Engineer: The target is a cupin type-1 domain-containing protein from Trichosporon asahii var. asahii.

Target sequence: MPANPVIKKDDVKFEDRTHWLNKSVSFKQARLANQAGMSKSAVNLNVLGPDMESTEMHAHSSAEEWLYIIRGSGTLFLIPPGPSPLSTKDDPDAASKIQECTLEPGDFVGLPVPQQWAHTLKAGKGGIEYLVGANCYDAGVCQYPLKNKTLIIANVQRVTCDTDAFQGGCCK

Starting minibinder: GNEVYRKLIRLLLVVKPGNPEAANLPDEQADEILKYIREEDQKGLEKAFKKFKVVKPADIKKYAKFFIKVLLALMK

Co-folded model of the target and the binder:
Amino acid sequence: MPANPVIKKDDVKFEDRTHWLNKSVSFKQARLANQAGMSKSAVNLNVLGPDMESTEMHAHSSAEEWLYIIRGSGTLFLIPPGPSPLSTKDDPDAASKIQECTLEPGDFVGLPVPQQWAHTLKAGKGGIEYLVGANCYDAGVCQYPLKNKTLIIANVQRVTCDTDAFQGGCCK
Amino acid sequence: GNEVYRKLIRLLLVVKPGNPEAANLPDEQADEILKYIREEDQKGLEKAFKKFKVVKPADIKKYAKFFIKVLLALMK
Repeated sequence: MPANPVIKKDDVKFEDRTHWLNKSVSFKQARLANQAGMSKSAVNLNVLGPDMESTEMHAHSSAEEWLYIIRGSGTLFLIPPGPSPLSTKDDPDAASKIQECTLEPGDFVGLPVPQQWAHTLKAGKGGIEYLVGANCYDAGVCQYPLKNKTLIIANVQRVTCDTDAFQGGCCK
Repeated sequence: GNEVYRKLIRLLLVVKPGNPEAANLPDEQADEILKYIREEDQKGLEKAFKKFKVVKPADIKKYAKFFIKVLLALMK
């Protein structure tokens, strides 16, 4: 029997989320698309308490990503595109280039592939609730310009390395 | 198959030598690169990077070393 396509509010399954690179990430997430048995798209409902961070500042090579704000408010932190899209260089000036944009209910964020704007969201004093969606992908690179880290993805396998290790040297 | 690793080879070449043409690397060339990676043949990989013009000469040795380490770890 195919699953009922409707997930009623009372049937939504929330999980606690943390981030391997940012200890300040702690929030509730419901993986709605996964719960509905979808395999090509991810759609998650994120509920962040006051001042919580959604992730670490990052950009994906392979995810076309969007956010839609339902409730509350927050600040989207952005690093604008550099001269080389998806640069893996450690940019010592990256933090000085951070831009801020307040997000409120009804606001939308779109990040076409390859993502050129590194981004992360921080909840305001009243928290924030939003949908985040993206395509699923089987090969990808995620760059963390403020931490000199690159995450490299093949299916379920993950490798992290210092971004400057592209010059040789250390990989896990 | 090889399809995921072909995509990843293209992505990595685009990202760090910053070679946007690597997005279009033919499957046959990606497969040759992948063969040298599976064999841990750094000299063969260096020659392939040079032959296919996907990495600047000064960077060839370091990227060959990096690709072997990363892709072998992902294949485990």

Analyst: Every structure and binding effect here is computed, not measured.

Engineer: Consider L12->K in the binder's first helix, where the leucine rests against target I152 and F166. Does it raise, lower or preserve predicted binding?

Analyst: It lowers it sharply, and no reliable complex emerges. Burying a charge against those hydrophobic side chains is probably too costly.

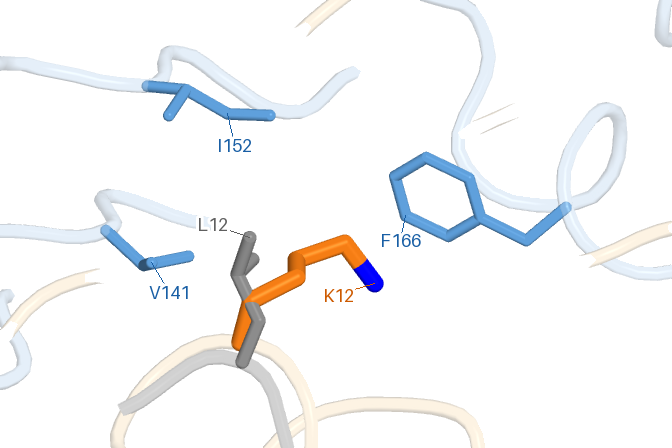
L12->K near target V141, I152 and F166, with the old side chain gray, the new one orange and target residues blue. In every panel, a dashed line is a polar contact in that particular model; the text follows the consensus of the predictions, so the two can differ.

Engineer: Binder L8 touches target I152, and its helix neighbor L11 lies over A139 and G140. Does L8->M/L11->V make a better binder?

Analyst: No, a worse one, by prediction. M8 reaches more of the target, but V11 keeps only G140, and binder K7, L12 and L74 each lose a contact. Either mutation could be disturbing the fit.

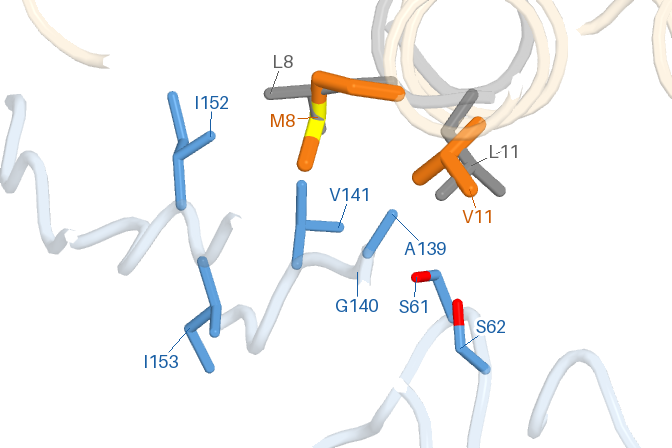
L8->M/L11->V near target A139, G140 and I152.

Engineer: In the binder's fifth helix, V70 meets target I152, while L74 spans I152, A154, Q157, R158 and V159. True or false: V70->A/L74->F would cost predicted binding.

Analyst: True, a great deal. A70 hardly reaches I152, F74 keeps only I152 and A154, and the binder shifts. The ring apparently cannot make up for the shrunken neighbor, though their effects aren't separable.

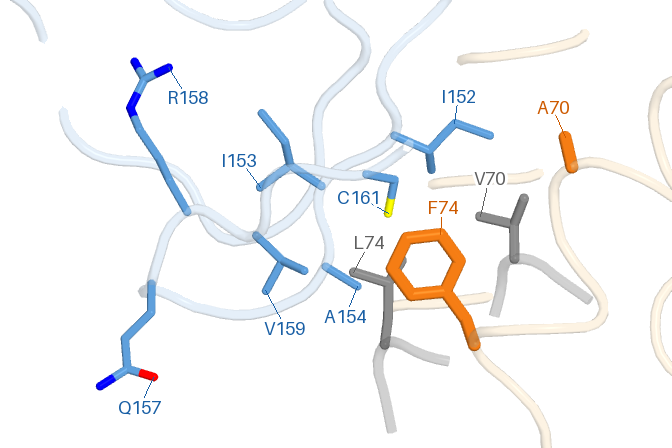
V70->A/L74->F near target I152, A154 and V159.

Engineer: Back to binder L11, over target A139 and G140. After L11->Q, how well does it bind?

Analyst: Less well than before, the model suggests. Glutamine trades that packing for hydrogen bonds to target S61 and S62. Such bonds compete with water, so they may not repay the lost nonpolar cover.

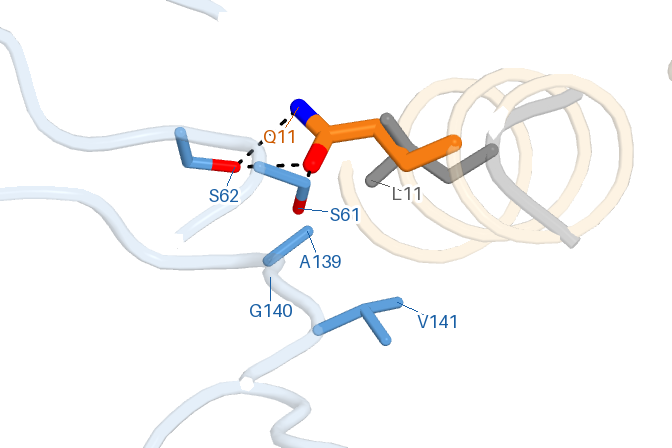
L11->Q near target S61, S62, A139 and G140.

Engineer: In the fifth helix, binder K69 grazes target G169, and A73 grazes V159. Does K69->F/A73->G make the modelled binder stickier?

Analyst: No, less sticky in the prediction. F69 gains target C170, while G73 stays marginal. The contacts don't explain the decline, though glycine often destabilizes helices.

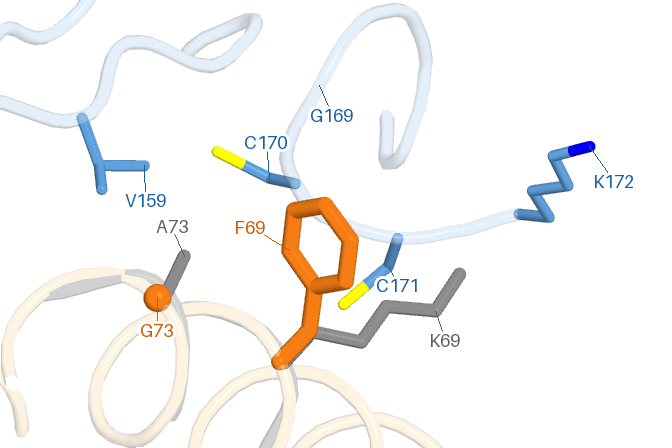
K69->F/A73->G near target V159, G169 and C170.

Engineer: Binder L11 covers target A139 and G140, and K16, in a loop, leans on F166. In the model, does L11->K/K16->N tighten or loosen the complex?

Analyst: It loosens the modelled complex. K11 hydrogen-bonds to target S62 and the backbone of S61; N16 keeps F166 and bonds to the backbone of T163. As with glutamine, giving up leucine's packing may outweigh new polar bonds, although N16 could contribute.

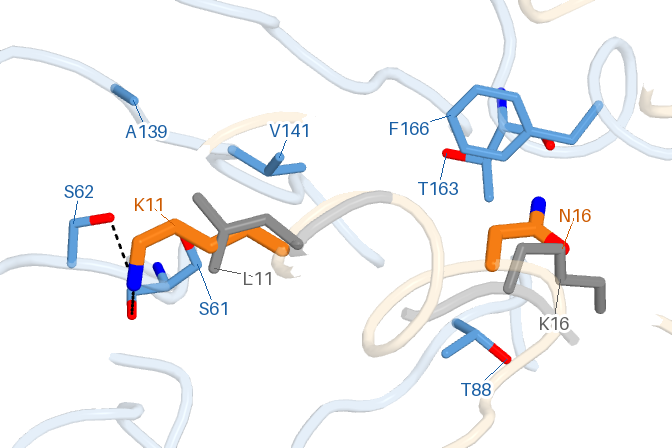
L11->K/K16->N near target S61, S62, T163 and F166.

Engineer: Consider V15->I, late in the binder's first helix, where valine touches target L86. Does predicted binding rise, fall or hold?

Analyst: It rises. Isoleucine keeps L86 and also reaches target V141, so its extra carbon probably fills a hydrophobic gap. This design becomes the parent sequence.

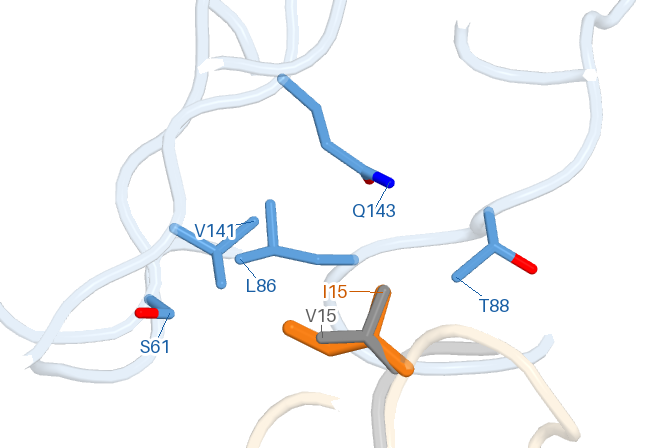
V15->I near target L86 and V141.

Engineer: Binder L8 sits against target I152. Does L8->F improve the binder?

Analyst: No, it is predicted to be far worse, with no dependable binding arrangement. There is probably too little room for a rigid ring.

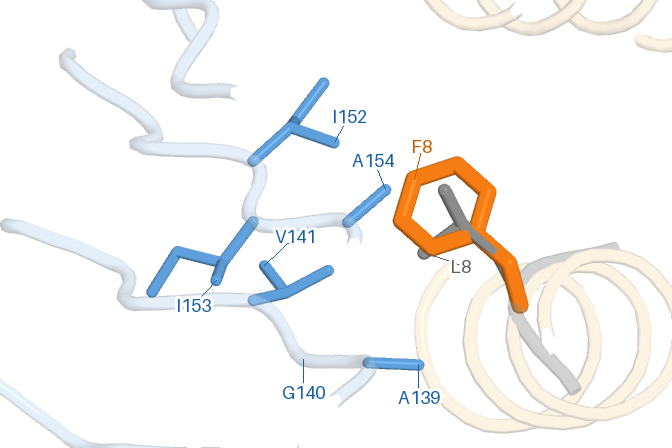
L8->F near target A139, G140, I152 and A154.

Engineer: Binder L74 contacts target I152, A154 and Q157 through V159. True or false: L74->Y would sacrifice predicted binding.

Analyst: True, and the computed loss is large, with no credible placement on the target. Both aromatic variants here fare badly, suggesting that this surface suits leucine's smaller, branched shape.

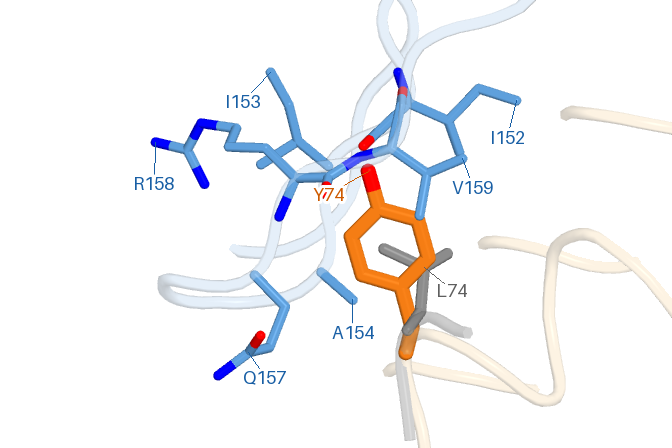
L74->Y laid onto the earlier design's pose, near target I152, A154 and V159.

Engineer: Binder L8 meets target I152, and K62, in the fifth helix, meets F166. How well does L8->R/K62->A bind?

Analyst: Much less well, by prediction; the model finds no convincing complex. A bulky, charged arginine in tight nonpolar surroundings is the likelier cause, but K62->A isn't tested alone.

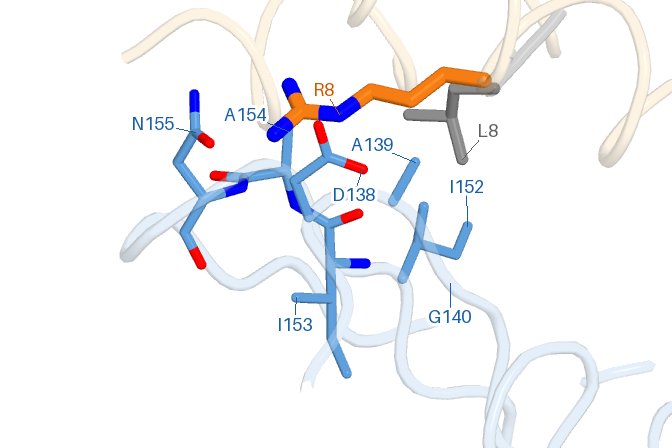
L8->R laid onto the earlier design's pose, near target A139, I152 and A154.

Engineer: Early in the first helix, binder V4 touches target D138 and A154. In the fifth, Y63 touches F166. Is V4->P/Y63->F stickier?

Analyst: No, it is expected to be less sticky. F63 keeps F166, but binder K16 loses it. P4 keeps only D138, while binder Y5 picks up A154. Proline may distort the helix, though the missing tyrosine hydroxyl could also matter.

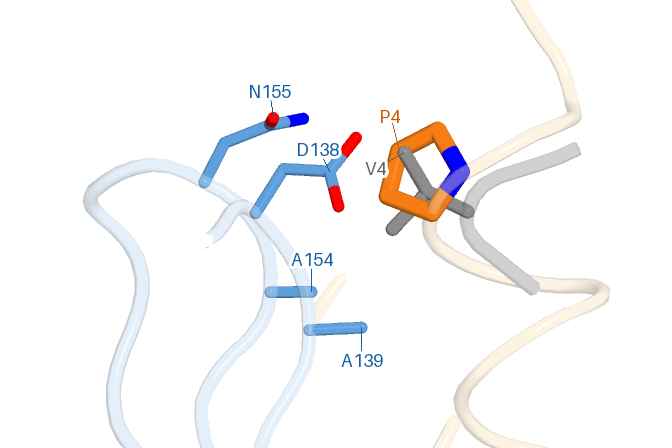
V4->P near target D138, A154 and N155.

Engineer: Binder Y63 rests on target F166, and the terminal K76 brushes Q157. Does Y63->M/K76->H tighten or loosen the modelled complex?

Analyst: Neither; predicted binding is about unchanged. M63 still meets F166 and H76 remains peripheral, while binder K62 loses F166 and K16 gains Q167. Position 63 seems not to need a ring. The parent sequence stays.

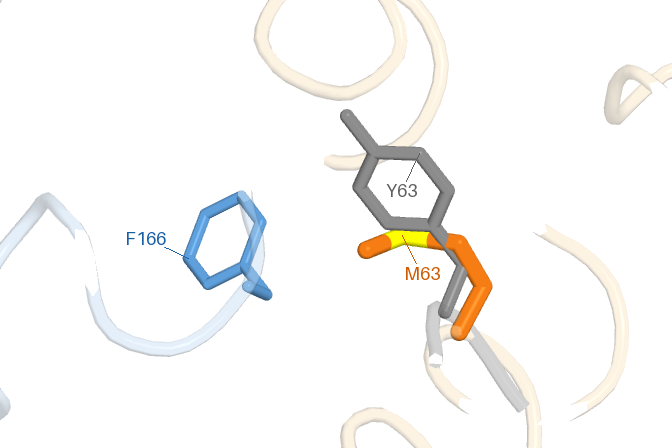
Y63->M near target F166.

Engineer: Consider F66->V in the binder's fifth helix, where the ring contacts target C161, A165 and F166. Does it raise, lower or preserve predicted binding?

Analyst: It roughly preserves it. Valine loses C161 and binder K62 loses F166, but binder L12 gains F166 and Y63 hydrogen-bonds to its backbone. The neighbors may compensate for the smaller side chain. The mutation isn't kept.

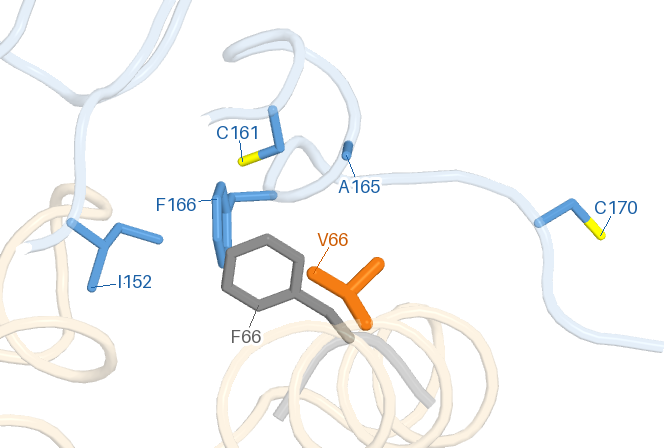
F66->V near target C161, A165 and F166.

Engineer: Binder L8 touches target I152, and K16 touches F166. Does L8->V/K16->F make a better binder?

Analyst: Yes, it does in the prediction. F16 contacts target T88, T150 and F166, V8 only skims its surroundings, and binder V4 gains A139. The ring may bury more nonpolar surface while valine eases crowding, but neither is isolated. Both enter the parent sequence.

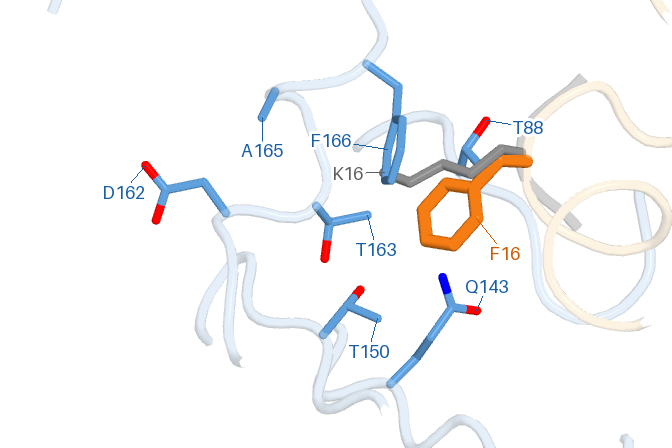
K16->F near target T88, T150 and F166.

Engineer: Binder V14, late in the first helix, has no consistent target contact, and K62 lies against target F166. True or false: V14->P/K62->Q would cost predicted binding.

Analyst: False; it gains predicted binding. P14 has no consistent contact either, and Q62 keeps F166. Binder F16 adds target C161 and T163, and V70 adds V159, though V4 loses A139. The benefit may be indirect, perhaps through a repositioned loop. Both join the parent sequence.

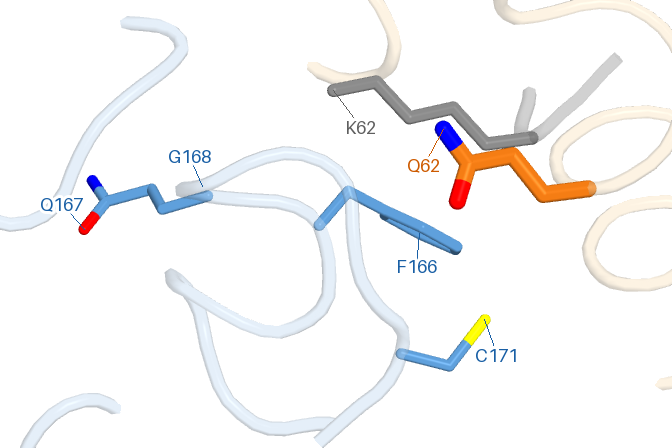
K62->Q near target F166 and Q167.

Engineer: Binder P17, in the loop, just reaches target T88, and Q62 touches F166. After P17->T/Q62->M, how well does it bind?

Analyst: Less well than before, according to the model. T17 makes no lasting contact, M62 keeps F166, and binder F16 trades target T163 for T88. Binder V4 and L11 gain contacts, so lost packing is a poor explanation. Proline may help hold the loop's shape.

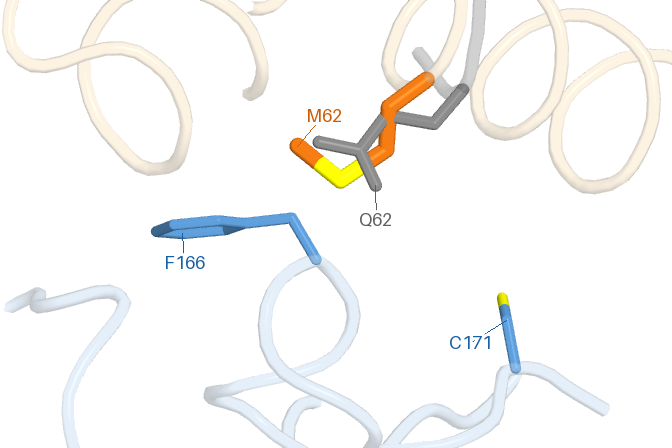
Q62->M near target F166 and C171.

Engineer: Binder Y5, in the first helix, rests on target A154, and A73 skims Q157 and V159. Does Y5->I/A73->K make it stickier?

Analyst: No, far less sticky in the prediction. K73 presses on V159, but I5 hardly reaches A154, and binder V70 loses I152. Losing the tyrosine, crowding from lysine, or both could upset the packing.

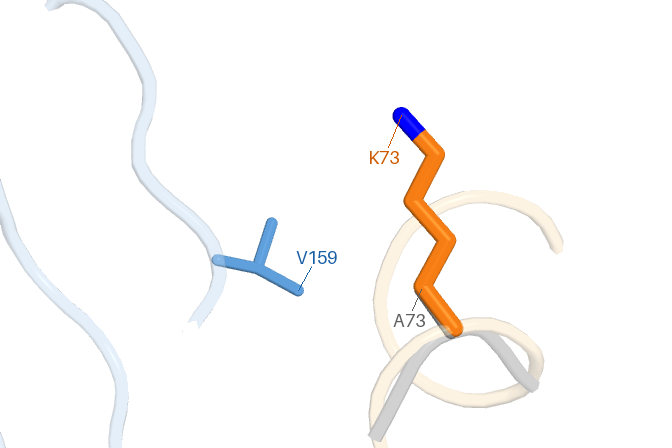
A73->K near target V159.

Engineer: Binder V4 contacts target D138, A154 and N155. In the model, does V4->I tighten or loosen the complex?

Analyst: It loosens the modelled complex. I4 adds target A139, but binder Y5 loses A154 and F16 loses C161. The extra bulk may nudge the helix out of place.

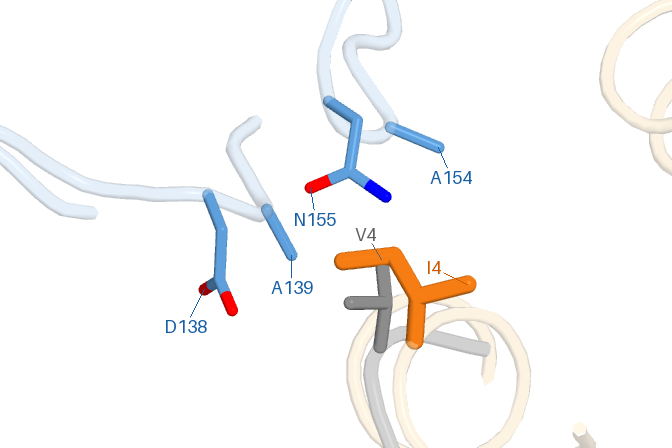
V4->I near target D138, A139, A154 and N155.

Engineer: Which design is best overall, and what does this target want?

Analyst: The one carrying L8->V/V14->P/V15->I/K16->F/K62->Q. It is predicted to bind far better than the start, with a confidently modelled interface.

Final sequence: GNEVYRKVIRLLLPIFPGNPEAANLPDEQADEILKYIREEDQKGLEKAFKKFKVVKPADIKQYAKFFIKVLLALMK

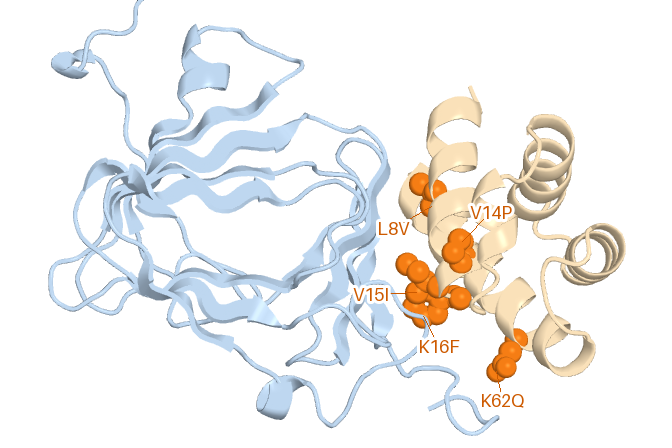
The final complex, with the target pale blue, the binder pale orange and side chains that differ from the start as orange spheres.

Analyst: The predictions favor closely fitted hydrophobic side chains over the target's strands. Binder L12, V70 and L74 surround target I152, L11 covers A139 and G140, and I15 reaches V141. Binder V4 and Y5 meet target A154, beside a salt bridge from binder K7 to target D138. Around target F166, the best design places F16, Q62, Y63 and F66, with methionine tolerated at binder position 63 and valine at 66.

They also favor a small side chain at binder position 8 paired with an aromatic one at 16. They disfavor charge at 12, polar replacements at 11, rings at 8 or 74, and extra bulk at 4, even where a replacement adds contacts of its own.